Our target was an anti-sigma factor antagonist from Thiorhodovibrio, or possibly just one domain of that protein.

Target sequence: MMPSNGQHLDRNTNSMDILVEKQSDALVFVIKGRLDGSTAPRLQEQLISQLAAAPVVILDCAALDYISSAGLRVLLLATKECKKAKRPFGICNLQNEVQEVFKMSGFSSIIGIFDSREQALEKLVPPA

The site was a mostly helical surface. It offered hydrophobic side chains, positively charged arginine and lysine, and several small polar residues. Against it we had a nanobody of 112 residues.

Starting nanobody: EVQLVESGGGLVQAGGSLRLSCVASGIDFEQELMAWYRQPPGNERDWVATIVDGFKILADSVKGRFTVSRDNAKNTLYLQMNSLEPEDTATYYCWDGNNKIWGQGTLVTVSS

Predicted complex (target, then binder):
């Protein structure tokens, strides 16, 4: 196998990527791949370290294919921390199979879930 | 293969208590998202409680009366039900959220 740059990332087979964007007054975490026991710590670290960077936090999950209990734990922690810091937190663009996990686990009763990033921005970011 | 077996259901008077158990096999239980559901007679299954890692979430209808917990050494999920009411009458199911597998259910009947 020909090595690529960043041997540690290649060993993970790129099972999860996180892209952080600032849009309006929101910090948007774009999640791609799998949020499981092996990748959840990276998301937790990124979220907690950047909570103060914007008044609103949004996870864009359009490319999130899978979530485990470890992943949900990170989202529960983020929900708690954002509530404590009085920063709105929401999730958008869930794929059907992942959304079913949120629905079936009762998670949707404690966190804002939106059909699109634009809907999340409209509801969570104050108009003026 | 994943198997979930519920037990502990039965007939109880209103105000009483029951503890349900769900024994899991074929999974890494400690890392699994586990939930309790209930199906009242003639109705759809309703979510009751979820445990994921150390986080516990309860439906509003049972908050303060029910508690969810797990014993990882025994691969067992528990639902402690206190102050039971006739409307808690249902078949209670254990659910594995990662594998999307249900147990067979255990019937709880709460008499007035």
């Amino acid at each position: 196998m020909m090595p690529s740059n960043g041997q540690h990332l290649d060993r993970n087979t790129n099972s999860m990527d996180i892209l952080v964007e600032k849009q309006s007054d929101a910090l948007v975490f774009v999640i791609k791949g799998r949020l499981d026991g092996s990748t959840a710590p990276r998301l937790q670290e990124q979220l907690i370290s950047q909570l103060a960077a914007a008044p609103v936090v949004i996870l864009d999950c359009a490319a999130l294919d899978y979530i485990s209990s470890a992943g949900l734990r990170v989202l529960l922690l983020a929900t708690k921390e954002c509530k404590k810091a009085k920063r709105p937190f929401g999730i958008c663009n869930l794929q059907n199979e992942v959304q079913e996990v949120f629905k079936m686990s009762g998670f949707s009763s404690i966190i804002g879930i939106f059909d699109s990033r634009e809907q999340a921005l409209e509801k969570l970011v104050p108009p003026a | 293969e994943v198997q979930l077996v519920e037990s502990g259901g039965g007939l109880v008077q209103a105000g009483g208590s029951l503890r349900l158990s769900c024994v899991a096999s074929g999974i890494d239980f400690e890392q699994e998202l586990m939930a309790w559901y209930r199906q009242p007679p003639g109705n759809e299954r309703d979510w009751v409680a979820t445990i994921v890692d150390g986080f516990k979430i309860l439906a509003d209808s049972v908050k303060g009366r029910f508690t969810v917990s797990r014993d990882n050494a025994k691969n067992t999920l528990y639902l402690q039900m206190n102050s039971l009411e006739p409307e808690d009458t249902a078949t209670y199911y254990c659910w594995d959220g990662n594998n999307k597998i249900w147990g067979q259910g255990t019937l709880v009947t709460v008499s007035s």

Numbering runs sequentially along each chain, without antibody conventions. Every structure here was computed, and every verdict on binding came from a prediction about the interface, never from a measurement. Each variant was built on the best design so far, the current lead, and compared with it.

## Variant 1: W95D

We begin in CDR3, where the nanobody's Trp95 rested against the target's Met104. Changing it to aspartate was predicted to be damaging, and the variant could not be placed reliably on the target. A broad aromatic ring suits a flexible, greasy methionine, and a short, charged side chain probably could not provide the same cover.

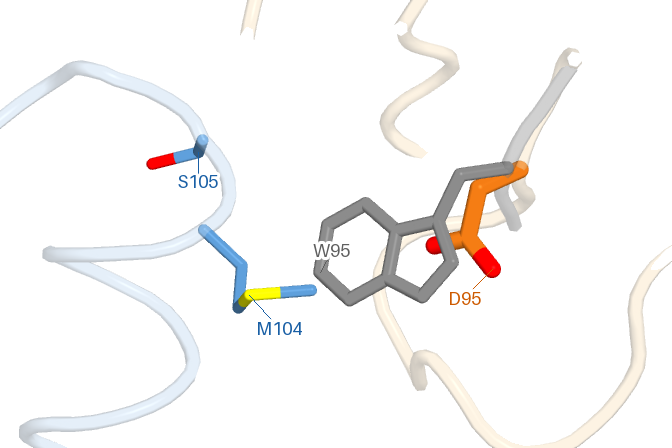
W95D laid onto the earlier design's pose near target Met104 and Ser105, with the old side chain gray, the new one orange and target residues blue. Throughout, dashed lines are the polar contacts of just the one model drawn; the text counts only contacts that most of the models share.

## Variant 2: T50L + N98G

In CDR2, Thr50 lay against the target's Ser105 and hydrogen-bonded to its backbone, while Asn98 in CDR3 hydrogen-bonded to target Tyr66. Replacing both was predicted to be severely damaging, and no dependable complex emerged. Neither leucine nor glycine can make a side-chain hydrogen bond, which may explain the loss, though we cannot say which edit mattered more.

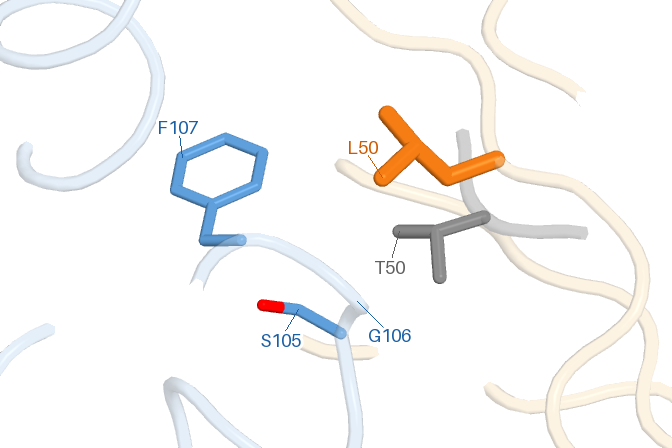
T50L beside target Ser105, Gly106 and Phe107.

## Variant 3: F55L + G97L

Phe55 in CDR2 sat against the target's Arg73, Leu76 and Leu77, and Gly97 in CDR3 only grazed target Val101. Putting leucine at both positions was predicted to be highly advantageous, and this variant became the current lead.

Leu55 kept the contacts with the two target leucines, while Leu97 now rested on Ser69 and Val101. The backbone of the nanobody's Leu33 also gained a hydrogen bond to Ser69. Plausibly Leu97 filled space that glycine had left empty and Leu55 fitted its hydrophobic neighbours well, but the edits share the credit.

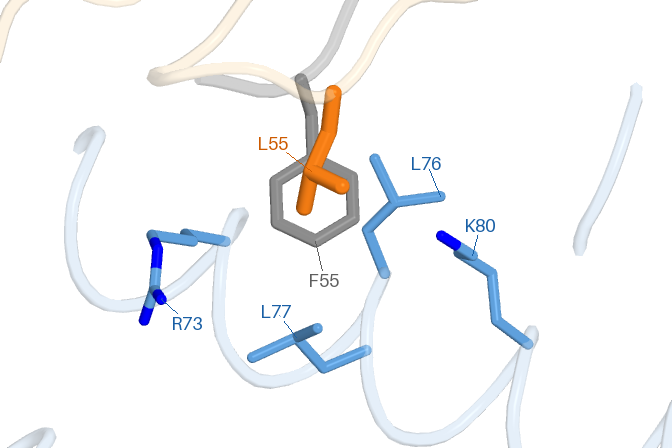
F55L among target Arg73, Leu76, Leu77 and Lys80.

## Variant 4: L55I

Next, Leu55, which touched target Leu76 and Leu77, became its isomer isoleucine. The prediction for this small edit was severely damaging. Ile55 kept Leu76 but exchanged Leu77 for Lys80, and the backbone of the nanobody's Gln31 picked up a hydrogen bond to Arg73. Isoleucine branches closer to the backbone than leucine does, and that shape probably kept it from lying across both target leucines.

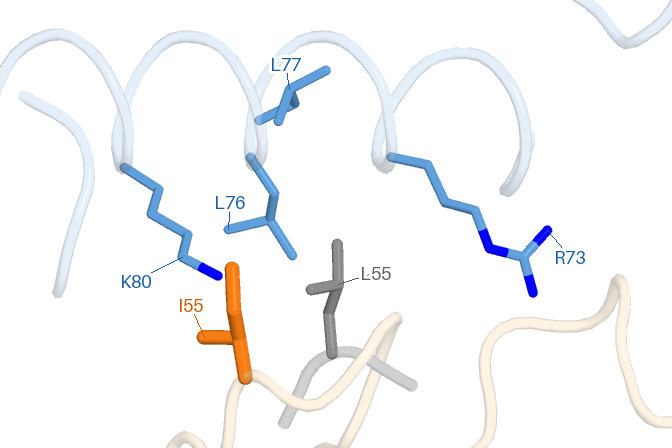
L55I with target Arg73, Leu76, Leu77 and Lys80.

## Variant 5: T50N + I57E

Here Thr50, the partner of the target's Ser105 backbone, changed along with Ile57, which contacted target Leu76, Phe107 and Ile110. Together the edits were predicted to be heavily damaging.

Asn50 preserved the hydrogen bond. Glu57 still touched Leu76 and Ile110 and formed a salt bridge with Lys80, but it lost Phe107. Holding a carboxylate against hydrophobic residues may have cost more than the salt bridge returned, although the asparagine could also have contributed.

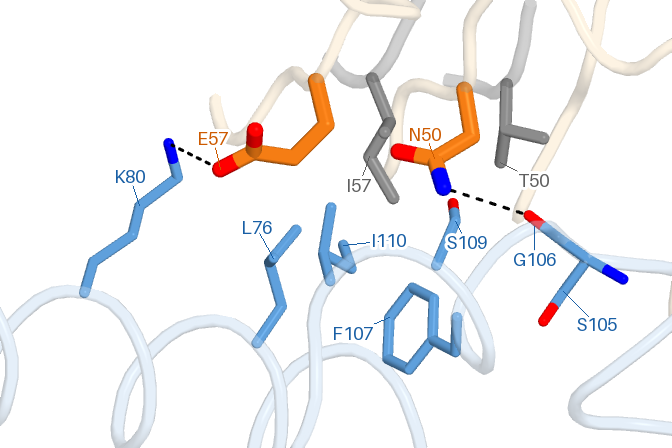
T50N + I57E with target Leu76, Lys80, Ser105, Phe107, Ile110 and neighbours.

## Variant 6: L33R + L97F

Leu33 in CDR1 nestled against the target's Ser69, Leu72 and Ser105, with its backbone bonded to Ser69. Leu97 touched Ser69 and Val101. Arginine and phenylalanine in their places were predicted to be very damaging, leaving no trustworthy pose. Both are larger than leucine, so crowding around Ser69 is a reasonable guess, and arginine also brought charge toward Leu72.

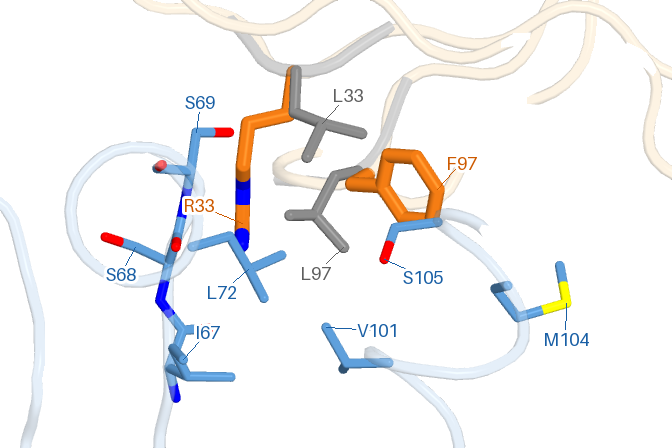
L33R + L97F laid onto the earlier design's pose near target Ser69, Leu72, Val101 and Ser105.

## Variant 7: L33F + L97R

The same two leucines, both neighbours of target Ser69, now received those replacements the other way round. This arrangement was also predicted to be severely damaging, and its position on the target was uncertain. The ring may have been too bulky at 33, or the charge unwelcome beside the target's Val101, or both.

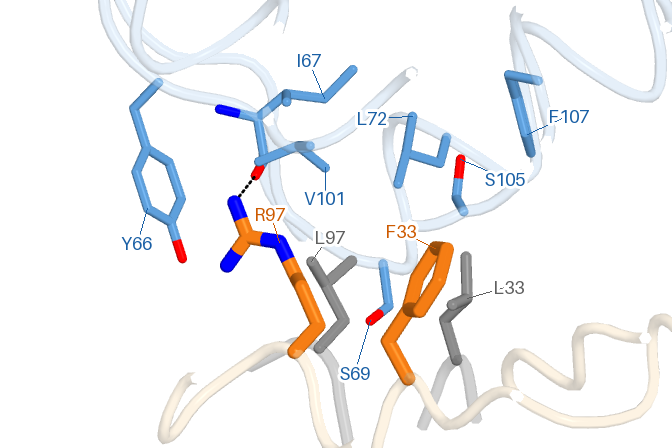
L33F + L97R near target Ser69, Leu72, Val101 and Phe107.

## Variant 8: V52I

Val52 in CDR2 touched the target's Ser69 and Arg73. Adding one carbon, to make isoleucine, was predicted to be damaging.

Ile52 kept Arg73 but traded Ser69 for Phe107, and the effects spread. The nanobody's Leu33 lost its packing against Ser69 and Leu72, and Leu55 lost Leu77. New contacts appeared, from Leu33 to Phe107, Leu97 to Leu72 and Gln31 to Arg73, but evidently did not compensate. The extra bulk seems to have nudged a close-fitting interface out of register.

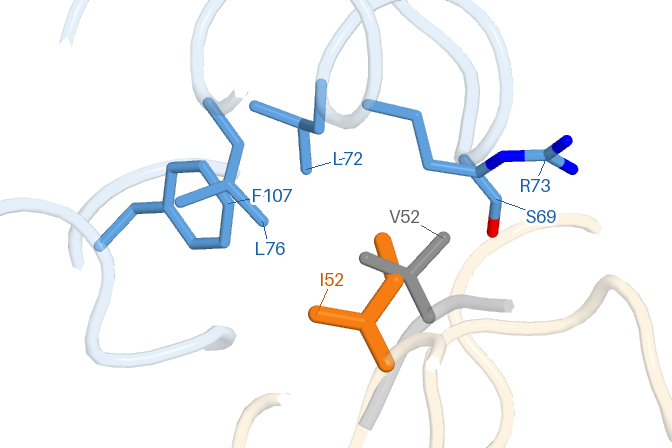
V52I among target Ser69, Leu72, Arg73, Leu76 and Phe107.

## Variant 9: V52W + D53T

This variant changed Val52, beside target Ser69 and Arg73, and also Asp53, which formed a salt bridge with Arg73. The prediction marked the pair as strongly damaging and gave no credible arrangement of the chains. If isoleucine was already too large at 52, tryptophan would be more so, but the loss of the aspartate was not tested separately.

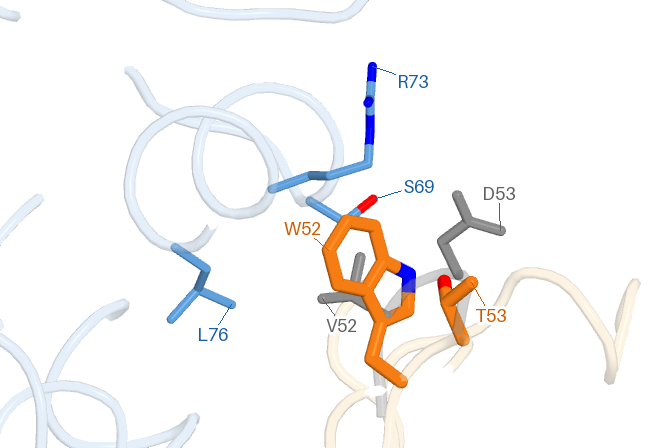
V52W + D53T near target Ser69, Arg73 and Leu76.

## Variant 10: L33Y

Now Leu33 changed alone, giving a tyrosine its place against target Ser69, Leu72 and Ser105. That one edit was predicted to be severely damaging, with no reliable complex to inspect. A large side chain at 33 could therefore do the harm by itself, which supports the idea that this space was too tight for phenylalanine and arginine as well.

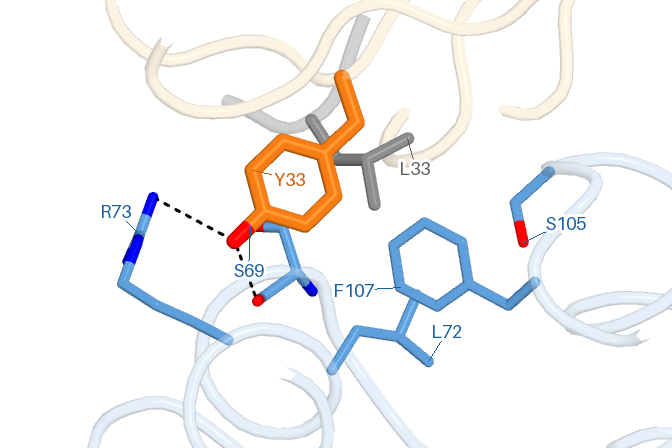
L33Y near target Ser69, Leu72, Arg73, Ser105 and Phe107.

## Variant 11: D53G + I57A

Asp53 held its salt bridge with the target's Arg73, and Ile57 lay against Leu76, Phe107 and Ile110. Trimming them to glycine and alanine was predicted to be advantageous, and the variant took over as the current lead.

Gly53 made no consistent contact, Ala57 touched only Ile110, and the nanobody's Asn98 lost a hydrogen bond to Ser69. The gains came in the framework, where Tyr37 bonded to the backbone of target Lys103 and Trp47 settled against Ser109 and Ile110. Removing bulk may have let the framework sit closer. We cannot divide the credit, but the salt bridge was dispensable in this combination.

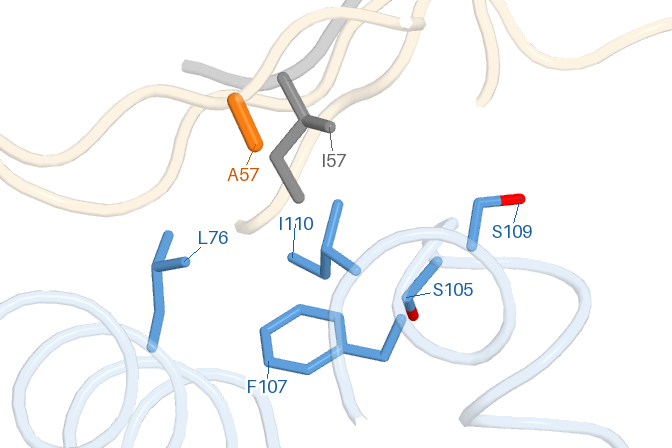
I57A with target Leu76, Ser105, Phe107, Ser109 and Ile110.

## Variant 12: L55I

On the new current lead, Leu55 still contacted target Leu76 and Leu77, and isoleucine was tried again. Once more it was predicted to be severely damaging. Ile55 touched only Leu76. Losing Leu77 in both backgrounds strengthens the inference that this position needed leucine's reach and shape, beyond mere hydrophobicity.

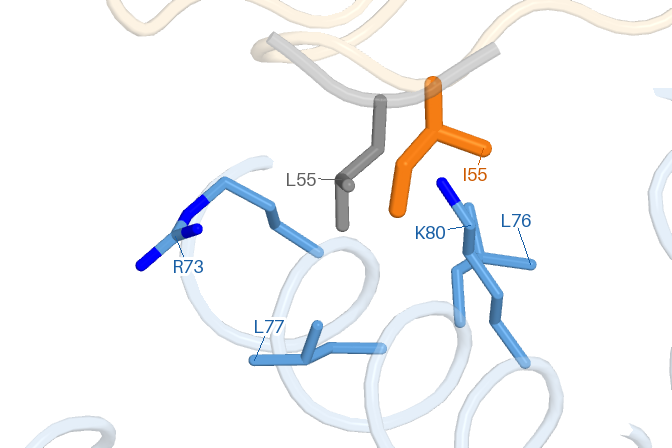
L55I beside target Arg73, Leu76, Leu77 and Lys80.

## Variant 13: T50F + A57W

Thr50 bonded to the backbone of target Ser105, and Ala57 touched Ile110. Aromatic rings at both positions were predicted to be highly damaging, and the nanobody found no convincing placement. Phenylalanine removed the hydrogen-bonding hydroxyl, and both rings probably demanded more room than this part of the target offered.

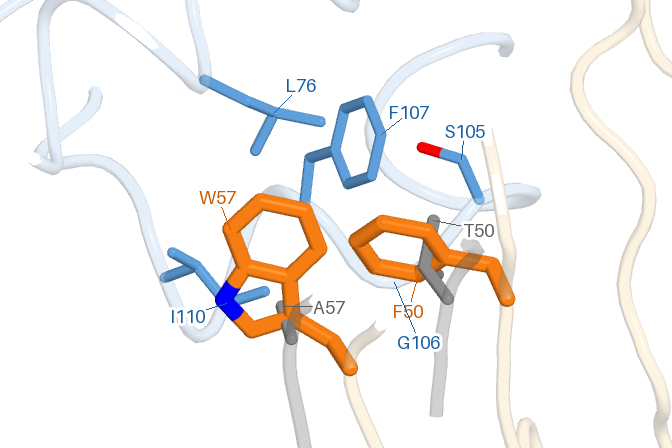
T50F + A57W near target Leu76, Ser105, Gly106, Phe107 and Ile110.

## Variant 14: L33F + L97N

We return to Leu33, against target Ser69, Leu72 and Ser105, and Leu97, against Ser69 and Val101. The predicted effect of this pair was severely damaging, and the pose was unresolved. Asparagine is close to leucine in size but polar, so it may have suited Val101 poorly. The ring at 33, however, could account for the result alone.

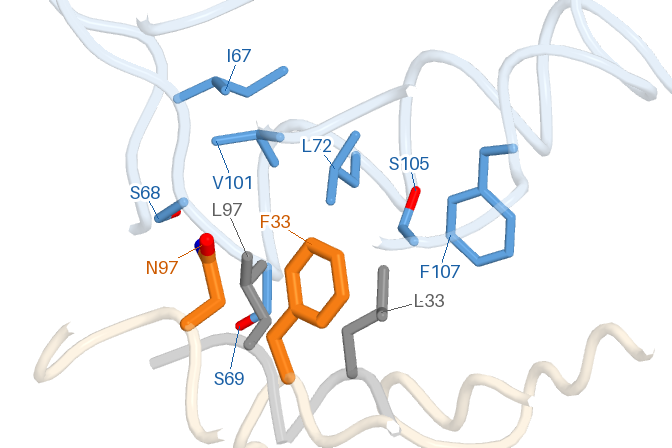
L33F + L97N near target Ser69, Leu72, Val101 and Ser105.

## Variant 15: L33R + T50S

Both of these nanobody residues met the target's Ser105, Leu33 through packing and Thr50 through a hydrogen bond to its backbone. Changing them was predicted to be heavily damaging, without a dependable pose. Serine retains a hydroxyl, so suspicion falls more on the long, charged arginine, although serine was never tried alone.

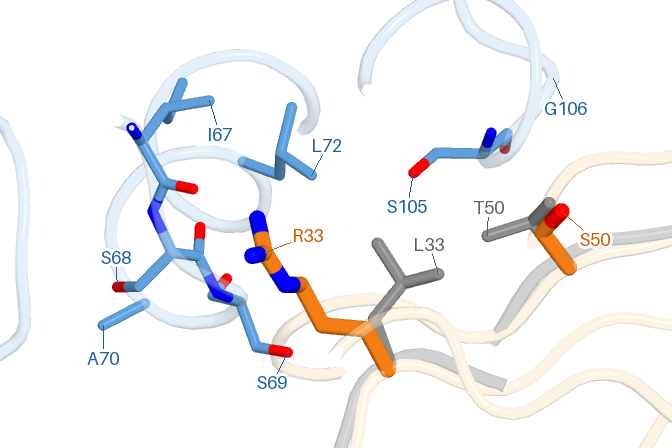
L33R + T50S laid onto the earlier design's pose near target Ser69, Leu72, Ser105 and Gly106.

## Variant 16: A57L

Ala57, touching only target Ile110, grew into leucine. This edit was predicted to be damaging.

Leu57 added a contact with Leu76, and the nanobody's Asn98 gained hydrogen bonding to Ser69. Its Lys63 also moved away from the like-charged target Lys83. All that sounds helpful, but Trp47 lost its contact with Ile110. The likely reading is that a larger residue at 57 obstructed the framework's approach, consistent with what we saw when isoleucine was trimmed.

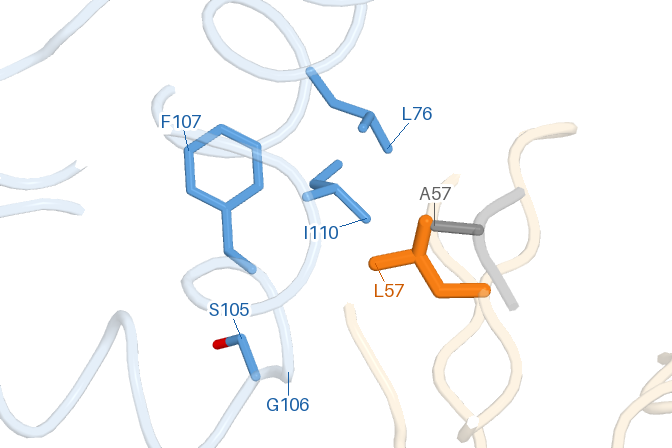
A57L among target Leu76, Ser105, Gly106, Phe107 and Ile110.

## Variant 17: K56T

Lys56 in CDR2 hydrogen-bonded through its backbone to the target's Lys80. Threonine here was predicted to be advantageous, making this variant the current lead. Thr56 kept the same bond, so the contacts do not explain the gain. One possibility is that removing a positive charge eased repulsion from a site rich in lysine and arginine.

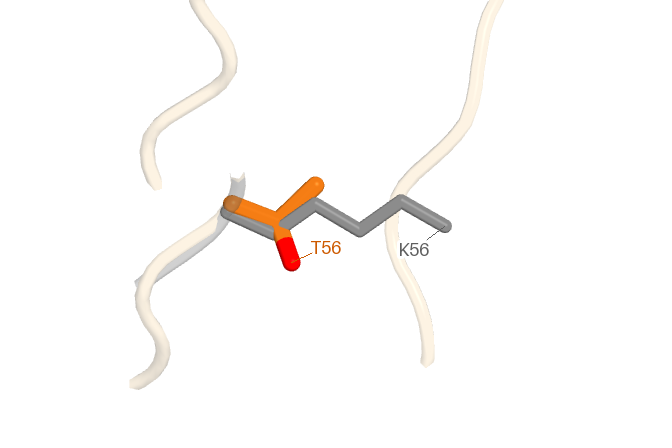
Close-up of K56T, with no target residue near enough to be drawn.

## Variant 18: Q31D + G54D

Gln31 in CDR1 just brushed the target's Ser69, and Gly54 in CDR2 had no lasting contact. Aspartates at both positions were predicted to be tolerated, with essentially no change, so the current lead stayed. Asp31 still only skimmed Ser69, while Asp54 formed a salt bridge with Arg73. Exposed salt bridges compete with water, which may be why this one brought no evident net benefit.

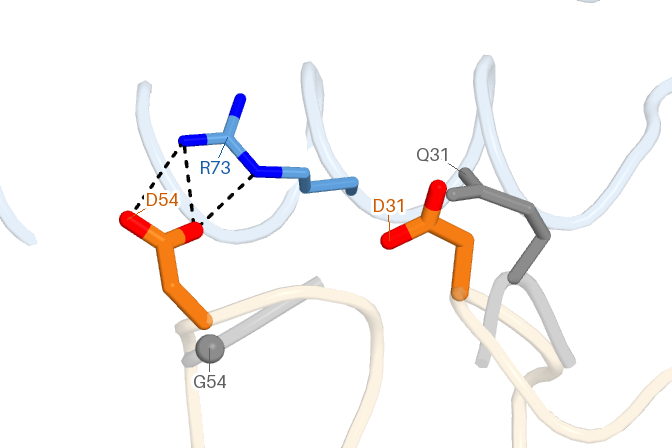
Q31D + G54D with target Arg73.

## What the target favored

The best design overall was variant 17, carrying D53G + F55L + K56T + I57A + G97L. Its interface was modelled with confidence, and it was predicted to bind far better than the starting nanobody.

Final nanobody: EVQLVESGGGLVQAGGSLRLSCVASGIDFEQELMAWYRQPPGNERDWVATIVGGLTALADSVKGRFTVSRDNAKNTLYLQMNSLEPEDTATYYCWDLNNKIWGQGTLVTVSS

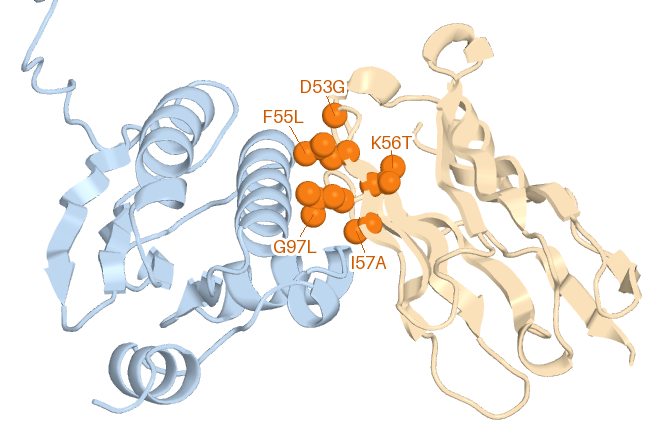
The whole final complex, with the target pale blue, the nanobody pale orange and side chains that differ from the start as orange spheres.

The predictions favored medium-sized hydrophobic side chains in a close fit: Leu33 against target Ser69, Leu72 and Ser105, Leu55 across Leu76 and Leu77, and Leu97 against Ser69 and Val101. They favored keeping the nanobody's Val52 compact and position 57 as small as alanine, apparently so that Trp47 could reach the target's Ile110. At 56, threonine was preferred to lysine.

Around these positions, the nanobody's Trp95 and Trp102 covered target Met104, while Tyr37 and Thr50 hydrogen-bonded to the target backbone from Lys103 to Ser105. Of these four, only Trp95 was edited alone, so the case for the others is less direct.

The predictions argued against large side chains at 33, extra bulk at 52 or 57, isoleucine at 55 and aspartate at 95. No variant that added a salt bridge improved on the current lead, and one improvement gave a salt bridge up. For this target, they favored matching its shape over pairing its charges.